A Small Helical Binder and the CoA-Binding Domain: Working Through the Substitutions

What is the target? It is a bacterial CoA-binding domain-containing protein, and the chain shown may be one domain of it. The structures and the outcomes discussed here are all computed, not measured, so experiments could show different effects on binding.

Target sequence: MGKKISNMNILFNLKSVAVIGASENEAKLGFHVMKSLTKGGFPGKIIPINPGSKEIMGLKTFPSIAELSYDIDLAIIVLPAKMVPAIFEECLTKGVKGIVLITAGFKEIDDPRGAELHQQLSKIVNKPHVPVMALIPLV

What does the binder hold on to? The target's site is largely nonpolar. M8, L11 and F12 lie on one helix, S36, L37 and G40 on another, with G41 and F42 just after. Strand residues L74, I76, V100 and I102 form a greasy floor, and the stretch from V130 to L138 runs along one side, with some backbone open to hydrogen bonds. V125 and N126 sit at the margin.

The starting binder is a 65-residue minibinder:

Starting design: MSEEERREFRRKVVRFFETWDKIFGDYFELVMENFFRIQGGRFSEEERRIMREVYREFLEERRRR

Folding the sequences together gives this model.
């Protein structure tokens, strides 16, 4: 198999998923991602990341991905757009195999910073060798 | 791609959708449409065609559940 499908091999065999922005607040997207993971039968390790909690849905929760002593295959970032650049760099430093970004609000704000941030994130996603699998700007 | 390579790729794509459906649940379709947009260029035209065919079949089967 060529280089083009090496990311597919990792995606087929995910053994760990970190949810950065995990929450027990039902109004937050991080709650619904955690609920889907815990009820959906994902057989691998689920690691909630939230500096404000020690446990989410019965799972030990960590304040940052950098504090984990083991590798993470997929990082799911469910945070406000303004927080994403710093968290994205943490994921790259950790060496995660894939990243899904689900962000809110930066296209819906009539604010030049929102448009500027979207451009910044688009440049990051288009860089070669960056493991971004999806970028989902929510309203 | 050989016929064997197509069958192997198709099996990998099915496993990919099954795994990501378990992860994303109600957000699965949104995630997959964005994946095709961002990562589609990493696949050949034939690979993309197979992925879209399997995706349509997967969604149809998913709706029946």
């Amino acid at each position: 198999m060529g280089k083009k499908i090496s990311n597919m091999n990792i995606l087929f065999n995910l053994k760990s998923v970190a949810v950065i922005g995990a929450s027990e607040n039902e109004a937050k997207l991080g709650f619904h991602v955690m609920k889907s993971l815990t009820k959906g039968g994902f057989p691998g390790k689920i690691i909630p990341i939230n500096p404000g909690s020690k446990e989410i849905m019965g799972l030990k929760t960590f304040p940052s991905i950098a504090e984990l002593s083991y590798d993470i295959d997929l990082a799911i970032i469910v945070l406000p757009a303004k927080m994403v650049p710093a968290i994205f760099e943490e994921c790259l430093t950790k060496g995660v195999k894939g990243i899904v970004l689900i962000t809110a609000g930066f296209k819906e704000i009539d604010d030049p910073r929102g448009a500027e941030l979207h451009q910044q994130l688009s440049k990051i996603v288009n860089k070669p060798h960056v493991p971004v699998m999806a970028l989902i700007p929510l309203v | 791609m050989s016929e064997e390579e197509r069958r192997e790729f198709r099996r990998k794509v099915v496993r990919f959708f099954e795994t990501w459906d378990k992860i994303f649940g109600d957000y699965f379709e949104l995630v997959m449409e964005n994946f095709f947009r961002i990562q589609g260029g990493r696949f050949s035209e034939e690979e993309r065609r197979i992925m879209r065919e399997v995706y349509r079949e997967f969604l149809e089967e998913r709706r029946r559940r």

Its helix 1 supplies F16, W20, I23 and F24, and its helix 2 supplies L30, V31, N34, F35, I38 and Q39. This design is the first parent; each round alters the current parent.

Round 1. What happens when helix 2 takes L30R and Q39F together? In the parent, L30 rests against the target's I136, while Q39 hydrogen-bonds to the backbone of V132 and lies against M133. Prediction: predicted affinity decreases, and the parent stays. The binder shifts in its pose. R30 only grazes P137, while F39 meets M8 and M133. Elsewhere, N34 loses I136 and I38 loses A134. The lost contacts probably outweigh the new ones, but the pair cannot be divided.

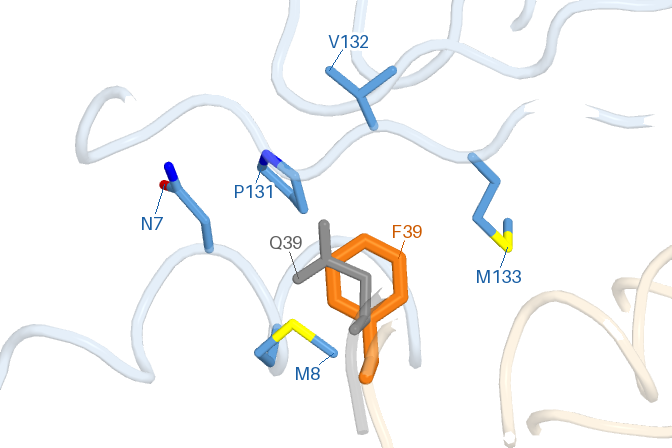
Q39F beside the target's M8, P131, V132 and M133, with the old side chain gray, the new one orange and the target's residues blue. Throughout, dashed lines are the polar contacts of just the one model drawn; the text follows the consensus of the predictions, so the two can differ.

Round 2. Can helix 1 accept F9Y and K22S? F9 lightly brushes the target's I5, and K22 lies against G40. Prediction: predicted affinity is about unchanged, so the parent stays. Y9 has no lasting contact, and S22 makes only faint ones, with S36, L37 and the G40 to F42 stretch. Serine is much shorter than lysine, yet little seems lost, perhaps because neither original side chain has much hold on the target.

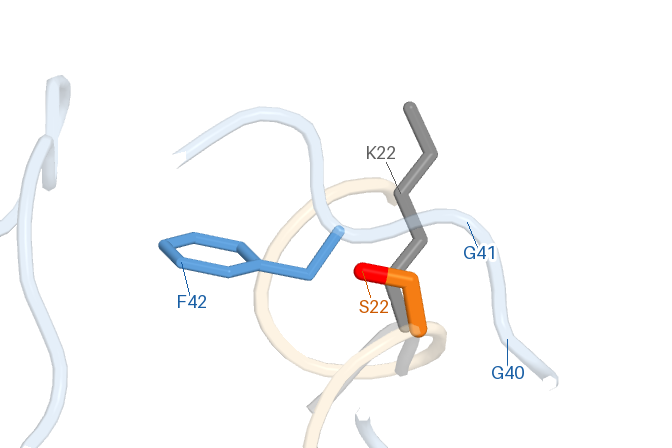
K22S near the target's G40, G41 and F42.

Round 3. What does one added hydroxyl do in a greasy pocket? The substitutions are F24Y on helix 1 and R42L at the end of helix 2. F24 sits among the target's L74, I76 and V100; R42 has slight contact with K4, N7 and V130. Prediction: predicted affinity decreases sharply, and the parent stays. The model finds no pose it trusts, so there are no new contacts to read. Tyrosine's polar group may be unwelcome among those nonpolar side chains, though R42L could share the blame.

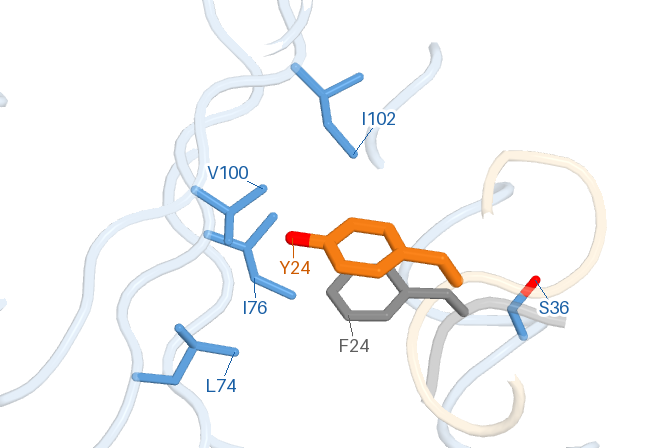
F24Y facing the target's L74, I76, V100 and I102.

Round 4. What if I23Q, on helix 1, is paired with M51W, on helix 3? I23 touches the target's L37 and F42 with its side chain, and its backbone hydrogen-bonds to S36. M51 makes faint contact with M8. Prediction: a large decrease in predicted affinity; the parent stays. Again no reliable pose emerges. Glutamine is polar where isoleucine met nonpolar neighbors, a plausible cost, but M51W is not tested separately.

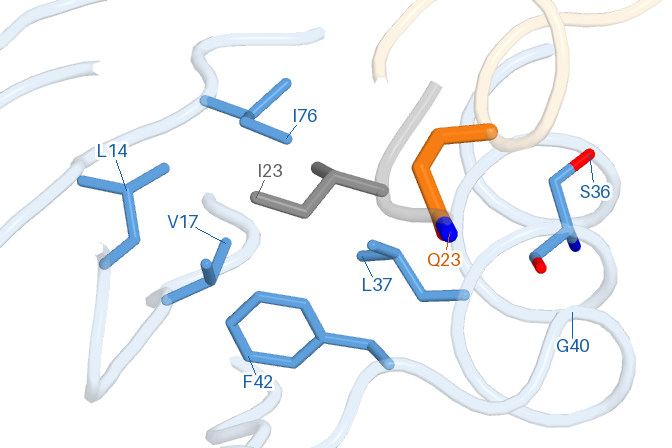
I23Q near the target's S36, L37, G40 and F42.

Round 5. Does a bulkier F16W go well with a smaller I23T? Both are on helix 1. F16 lies against the target's M8, L11 and F12; I23 holds L37, F42 and, through its backbone, S36. Prediction: predicted affinity falls far, and the parent stays. W16 keeps L11 and F12 but drops M8. T23 keeps only L37. Nearby, W20 loses L14, L74 and M133. Threonine offers less nonpolar surface than isoleucine, which may contribute, but the two changes remain entangled.

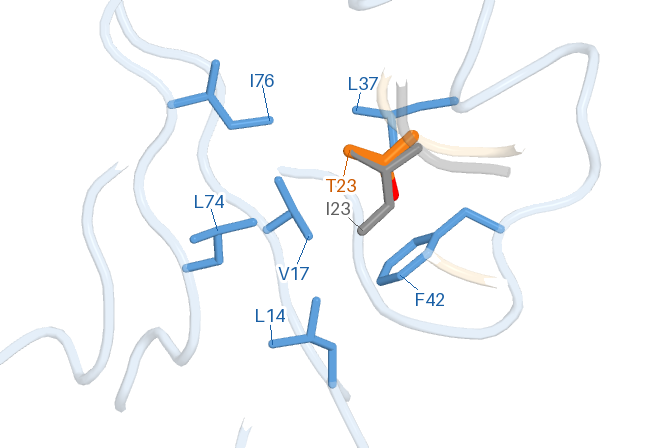
I23T among the target's L14, L37, F42 and L74.

Round 6. How much does the length of residue 39 matter? Q39S shortens it, and M51I comes along on helix 3. Q39 still bonds to V132's backbone and touches M133, while M51 only skims M8. Prediction: predicted affinity decreases, and the parent stays. S39 now hydrogen-bonds to the backbone of M133 instead, without the side-chain packing, and I51 has no steady contact. Serine's small size probably gives it less to offer M133, although M51I is also present.

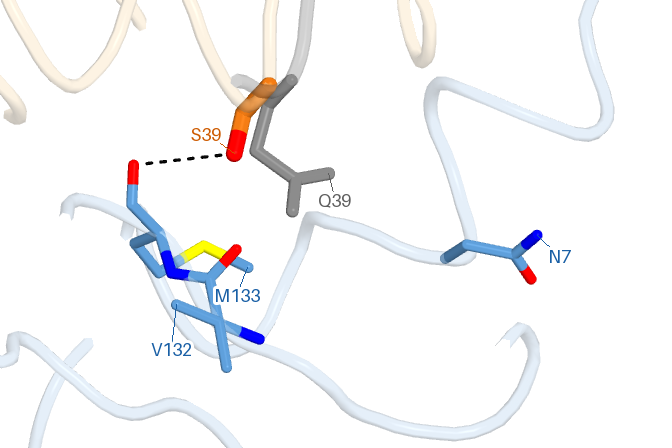
Q39S beside the target's N7, V132 and M133.

Round 7. Now Y27L and N34Q, both on helix 2: is a smaller residue at one end and a longer one in the middle a good trade? Y27 touches the target's L29, and N34 lies against A134 and I136. Prediction: predicted affinity increases, and this design becomes the parent, carrying Y27L and N34Q. L27 makes light contact with L29 and I102; Q34 meets A134 and L135. K22's backbone gains a hydrogen bond to S36, F35 gains a backbone-to-backbone one with M133, and F43 reaches F12, while I38 loses L135. Glutamine's extra length may help it reach L135, but much of the change lies elsewhere and neither substitution is isolated.

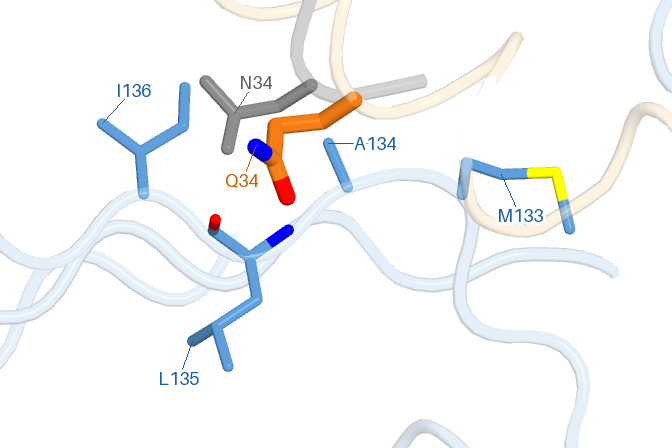
N34Q along the target's M133, A134, L135 and I136.

Round 8. Three changes at once: F16Y, K22E and Q39M. What do they replace? F16 rests on the target's F12. K22 touches G40 and F42, with its backbone bonded to S36. Q39 bonds to V132's backbone and meets M133. Prediction: predicted affinity drops by a large margin, and the parent stays. With no dependable pose, the contacts cannot say why. K22E reverses a charge and Q39M gives up a hydrogen-bonding side chain; either might matter, and nothing here separates the three.

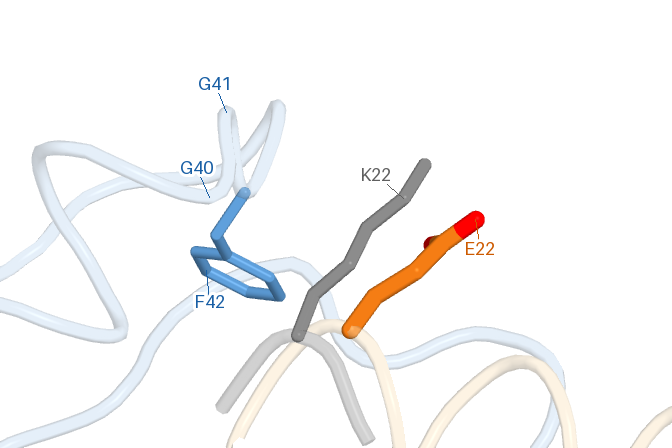
K22E near the target's G40, G41 and F42.

Round 9. Should a large tryptophan give way to tyrosine? W20Y on helix 1 joins L30R on helix 2. W20 hydrogen-bonds to L11's backbone and touches the target's L14, L74, V100 and M133; L30 barely reaches I136. Prediction: an increase in predicted affinity. W20Y and L30R join the parent. Y20 keeps the bond to L11 and its contacts with L14 and M133, giving up L74 and V100. R30 lies along I136 and bonds to P137's backbone. F16 gains M133, V31 gains V100, and Q34 bonds to L135's backbone, while K12 loses F12 and K22 loses S36 and G40. Arginine's long polar side chain plausibly suits this edge, but L30R was also in the losing pair of round 1, so its value seems to depend on context.

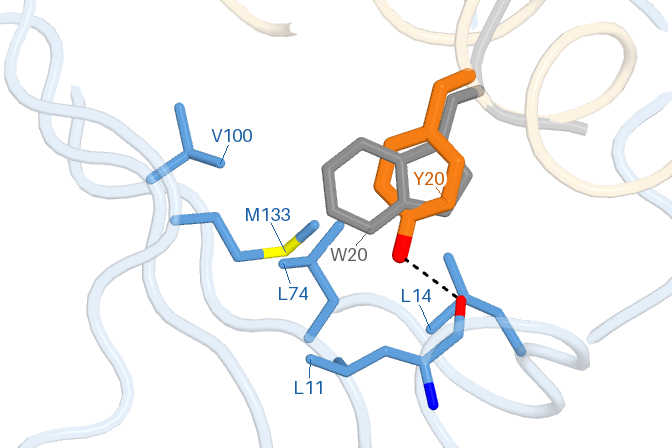
W20Y among the target's L11, L14, L74, V100 and M133.

Round 10. Can a charge sit on the greasy floor? The substitutions are F24K and K12R, both on helix 1. F24 lies against the target's I76, V100 and I102, and K12 lightly touches N9 and F12. Prediction: predicted affinity collapses, and the parent stays. The model settles on no credible pose. Lysine's charge is probably costly among nonpolar side chains; K12R keeps its charge and looks the milder change, though it is not tested alone.

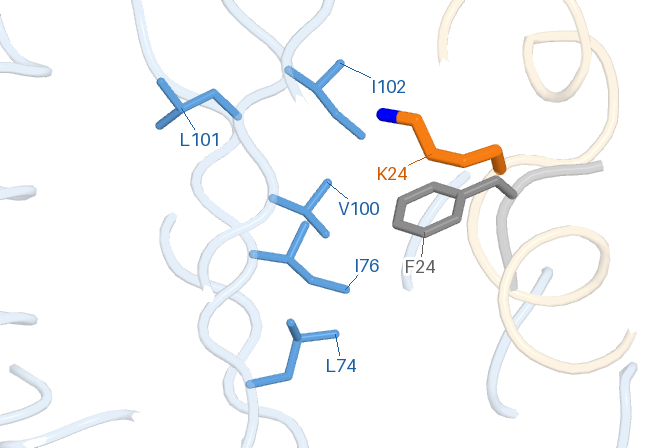
F24K facing the target's L74, I76, V100 and I102.

Round 11. Is there room for an aromatic at position 27? L27F on helix 2 comes with E8L on helix 1. L27 meets the target's I102, and E8 has no steady contact. Prediction: predicted affinity holds about level, and the parent stays. F27 touches both L29 and I102, F24 picks up L74, and L8 still touches nothing lasting. Leucine and phenylalanine are both nonpolar, which may be why the exchange matters so little.

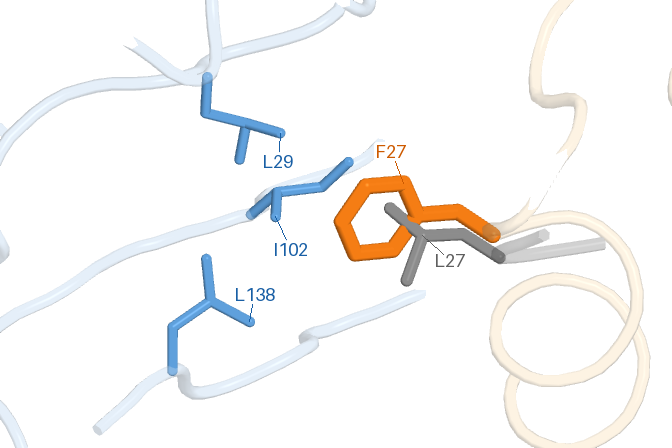
L27F near the target's L29, I102 and L138.

Round 12. What does Y20 do that a plain greasy residue might not? Y20L on helix 1 is joined by I38W on helix 2. Y20 bonds to L11's backbone and touches the target's L14 and M133; I38 lies against V125 and V132. Prediction: predicted affinity decreases greatly, and the parent stays. L20 has only weak contact with L14 and M133, and W38 meets V125 and N126. Q34 loses its bond to L135, and F35 loses M8 and M133. Leucine has no polar group to replace the bond to L11, a likely cost, though W38 may add its own.

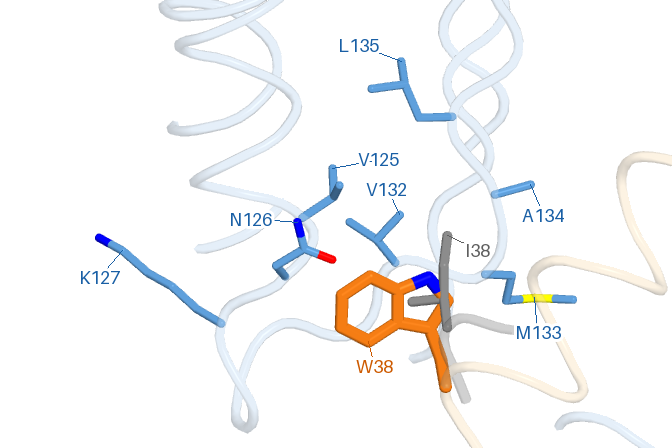
I38W beside the target's V125, N126, V132 and M133.

Round 13. K22R, I38R and Q39F: two arginines and a phenylalanine, so what becomes of the edge? K22 faintly touches the target's S36 and G40. I38 lies on V125 and V132. Q39 touches M8 and bonds to the backbones of V130 and V132. Prediction: predicted affinity increases, and all three substitutions pass into the parent. R22 rests on G40. R38 hydrogen-bonds to N126 and touches V132 and M133. F39 covers M8, P131, V132 and M133, and Q34 gains packing on L135. Phenylalanine's nonpolar surface seems to repay the lost hydrogen bonds here, though the same Q39F was in round 1's losing pair, and these three are not separated.

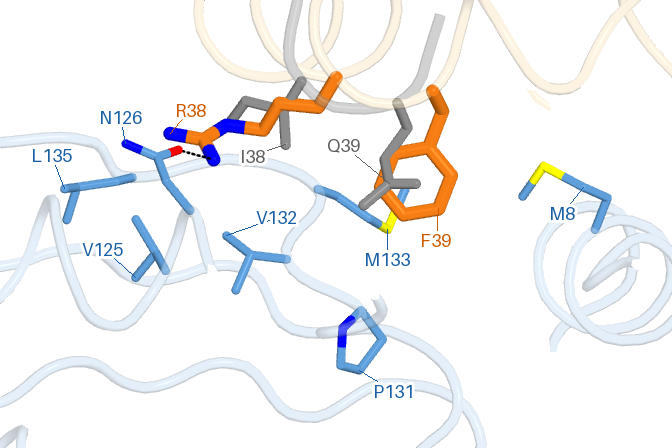
I38R and Q39F along the target's M8, N126, P131, V132 and M133.

Round 14. Do the two helix 2 arginines earn their place? R30E reverses one charge, and R38V removes the other. R30 lies on the target's I136 and bonds to P137's backbone; R38 bonds to N126 and touches V132 and M133. Prediction: predicted affinity falls steeply, and the parent stays. E30 keeps I136 but not the bond to P137. V38 only skims V132 and M133, and V31 loses I136. Two hydrogen bonds vanish together, a probable cause, with the shares unknown.

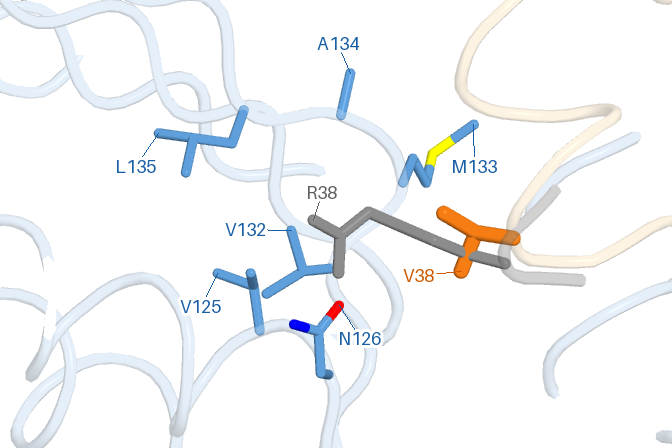
R38V near the target's V125, N126, V132 and M133.

Round 15. What if both polar partners turn greasy, with Y20I and R30F? Y20 bonds to L11's backbone and touches the target's L14 and M133, while R30 holds I136 and P137. Prediction: the decrease in predicted affinity is large, and the parent stays. I20 has only slight contact with M133, and F30 keeps I136 alone. K12 gains F12 and R42 bonds to V130's backbone, but L27 loses I102. Neither new side chain can form a hydrogen bond, which likely hurts more than the gains help.

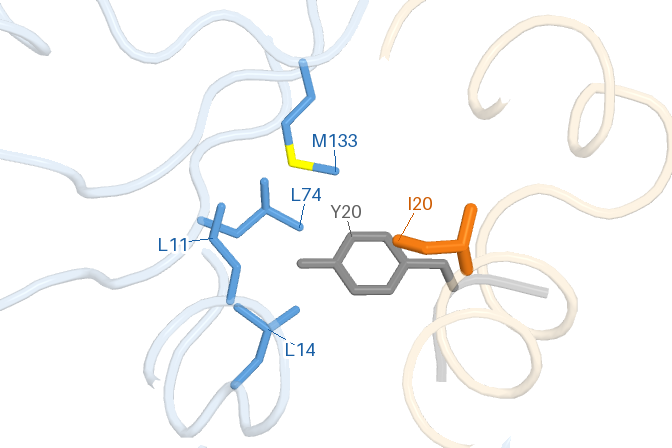
Y20I among the target's L11, L14, L74 and M133.

Round 16. Does Y20I fare differently beside R38M? Y20 has the same contacts as before; R38 bonds to the target's N126 and touches V132 and M133. Prediction: once more predicted affinity goes down a long way, and the parent stays. I20 again has little beyond a light touch on M133. M38 finds V125, A134 and L135 but loses the bond to N126. F9 and K12 reach F12, while L27 loses I102 and V31 loses A134. Losing both polar side chains is a reasonable explanation, though not a proven one.

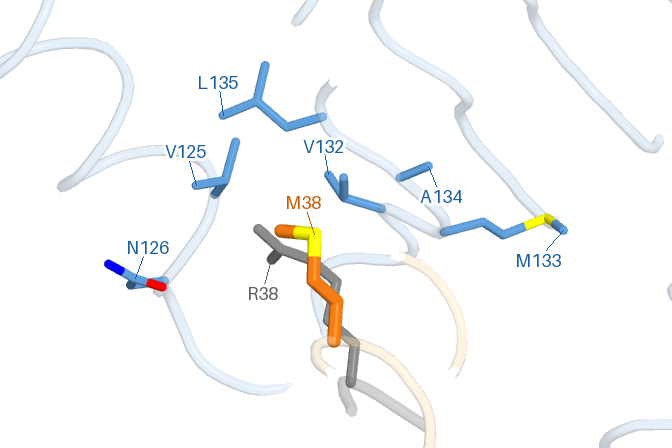
R38M beside the target's V125, N126, A134 and L135.

Round 17. How much bulk does the middle of helix 1 need? V13A and F16I both trim it. V13 just reaches the target's F12; F16 lies against L11, F12 and M133. Prediction: predicted affinity decreases severely, and the parent stays. A13 touches nothing steadily, and I16 keeps only F12, though F39 gains L11. Isoleucine lacks phenylalanine's broad aromatic ring, so poorer coverage is the likely problem, with V13A perhaps adding to it.

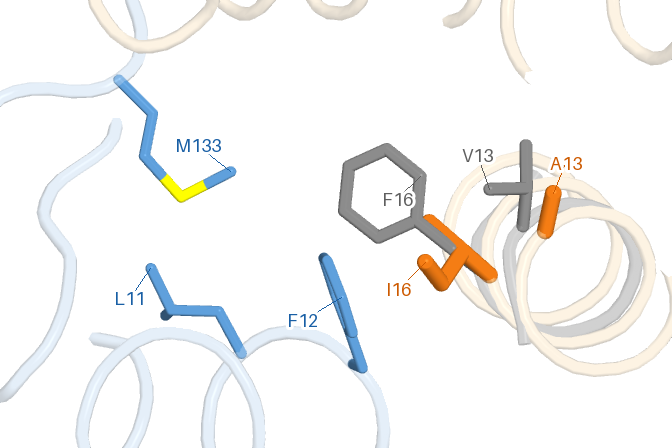
V13A and F16I near the target's L11, F12 and M133.

Round 18. Can another ring with polar atoms stand in for tyrosine? Y20H comes with V13A on helix 1. Y20 bonds to L11's backbone and touches the target's L14 and M133, and V13 lightly touches F12. Prediction: predicted affinity decreases, and the parent stays. H20 keeps M133 but loses L14 and the bond to L11; A13 has no steady contact. F9 and K12 gain F12, and F39 gains L11. Histidine is smaller than tyrosine and may not fill the same space, but V13A is there too.

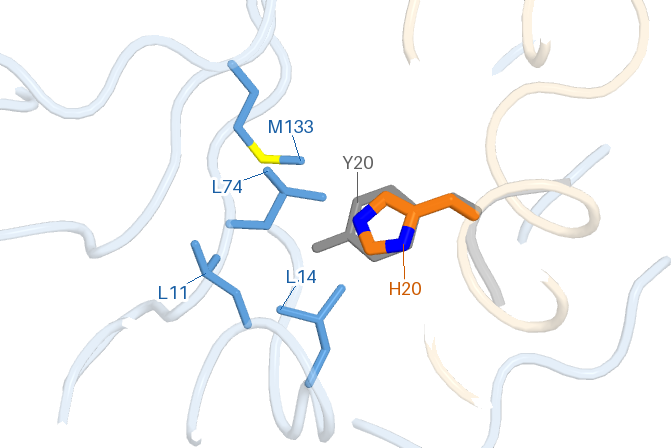
Y20H beside the target's L11, L14, L74 and M133.

Which design stands at the end? It is the parent from round 13, carrying W20Y, K22R, Y27L, L30R, N34Q, I38R and Q39F. Its predicted affinity is far higher than the starting design's, and its modelled interface is confident.

Final design: MSEEERREFRRKVVRFFETYDRIFGDLFERVMEQFFRRFGGRFSEEERRIMREVYREFLEERRRR

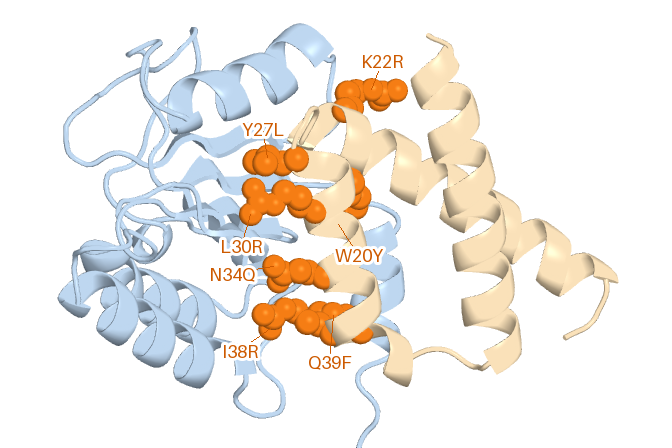
The whole final complex, with the target pale blue, the binder pale orange and the side chains that differ from the start shown as orange spheres.

What does this target want from a binder? The predictions favor a nonpolar core on helix 1. F16 covers the target's L11, F12 and M133, and every round that replaces it loses. F24 sits against I76, V100 and I102, where tyrosine and lysine both appear in rounds with large losses. I23 meets L37, and the more polar glutamine and threonine also appear only in losing rounds.

Position 20 seems to want an aromatic residue that can also hydrogen-bond to L11's backbone. Tyrosine does this in the final design; leucine, isoleucine and histidine all lose that bond, and their rounds all lose.

On helix 2, the predictions favor long polar side chains at the edge: R30 for I136 and the backbone of P137, Q34 for A134 and L135, and R38 for N126, V132 and M133. Glutamate or phenylalanine at 30, and tryptophan, valine or methionine at 38, are best avoided. F39 suits the surface made by M8 and P131 to M133, but both L30R and Q39F belong to a losing pair before they appear in winning rounds, so context matters. Position 27 accepts leucine or phenylalanine against I102, and position 22 looks tolerant, with arginine favored and glutamate doubtful.

One caution covers all of this: every round changes at least two residues, so these are patterns across combinations, not proof about any single side chain.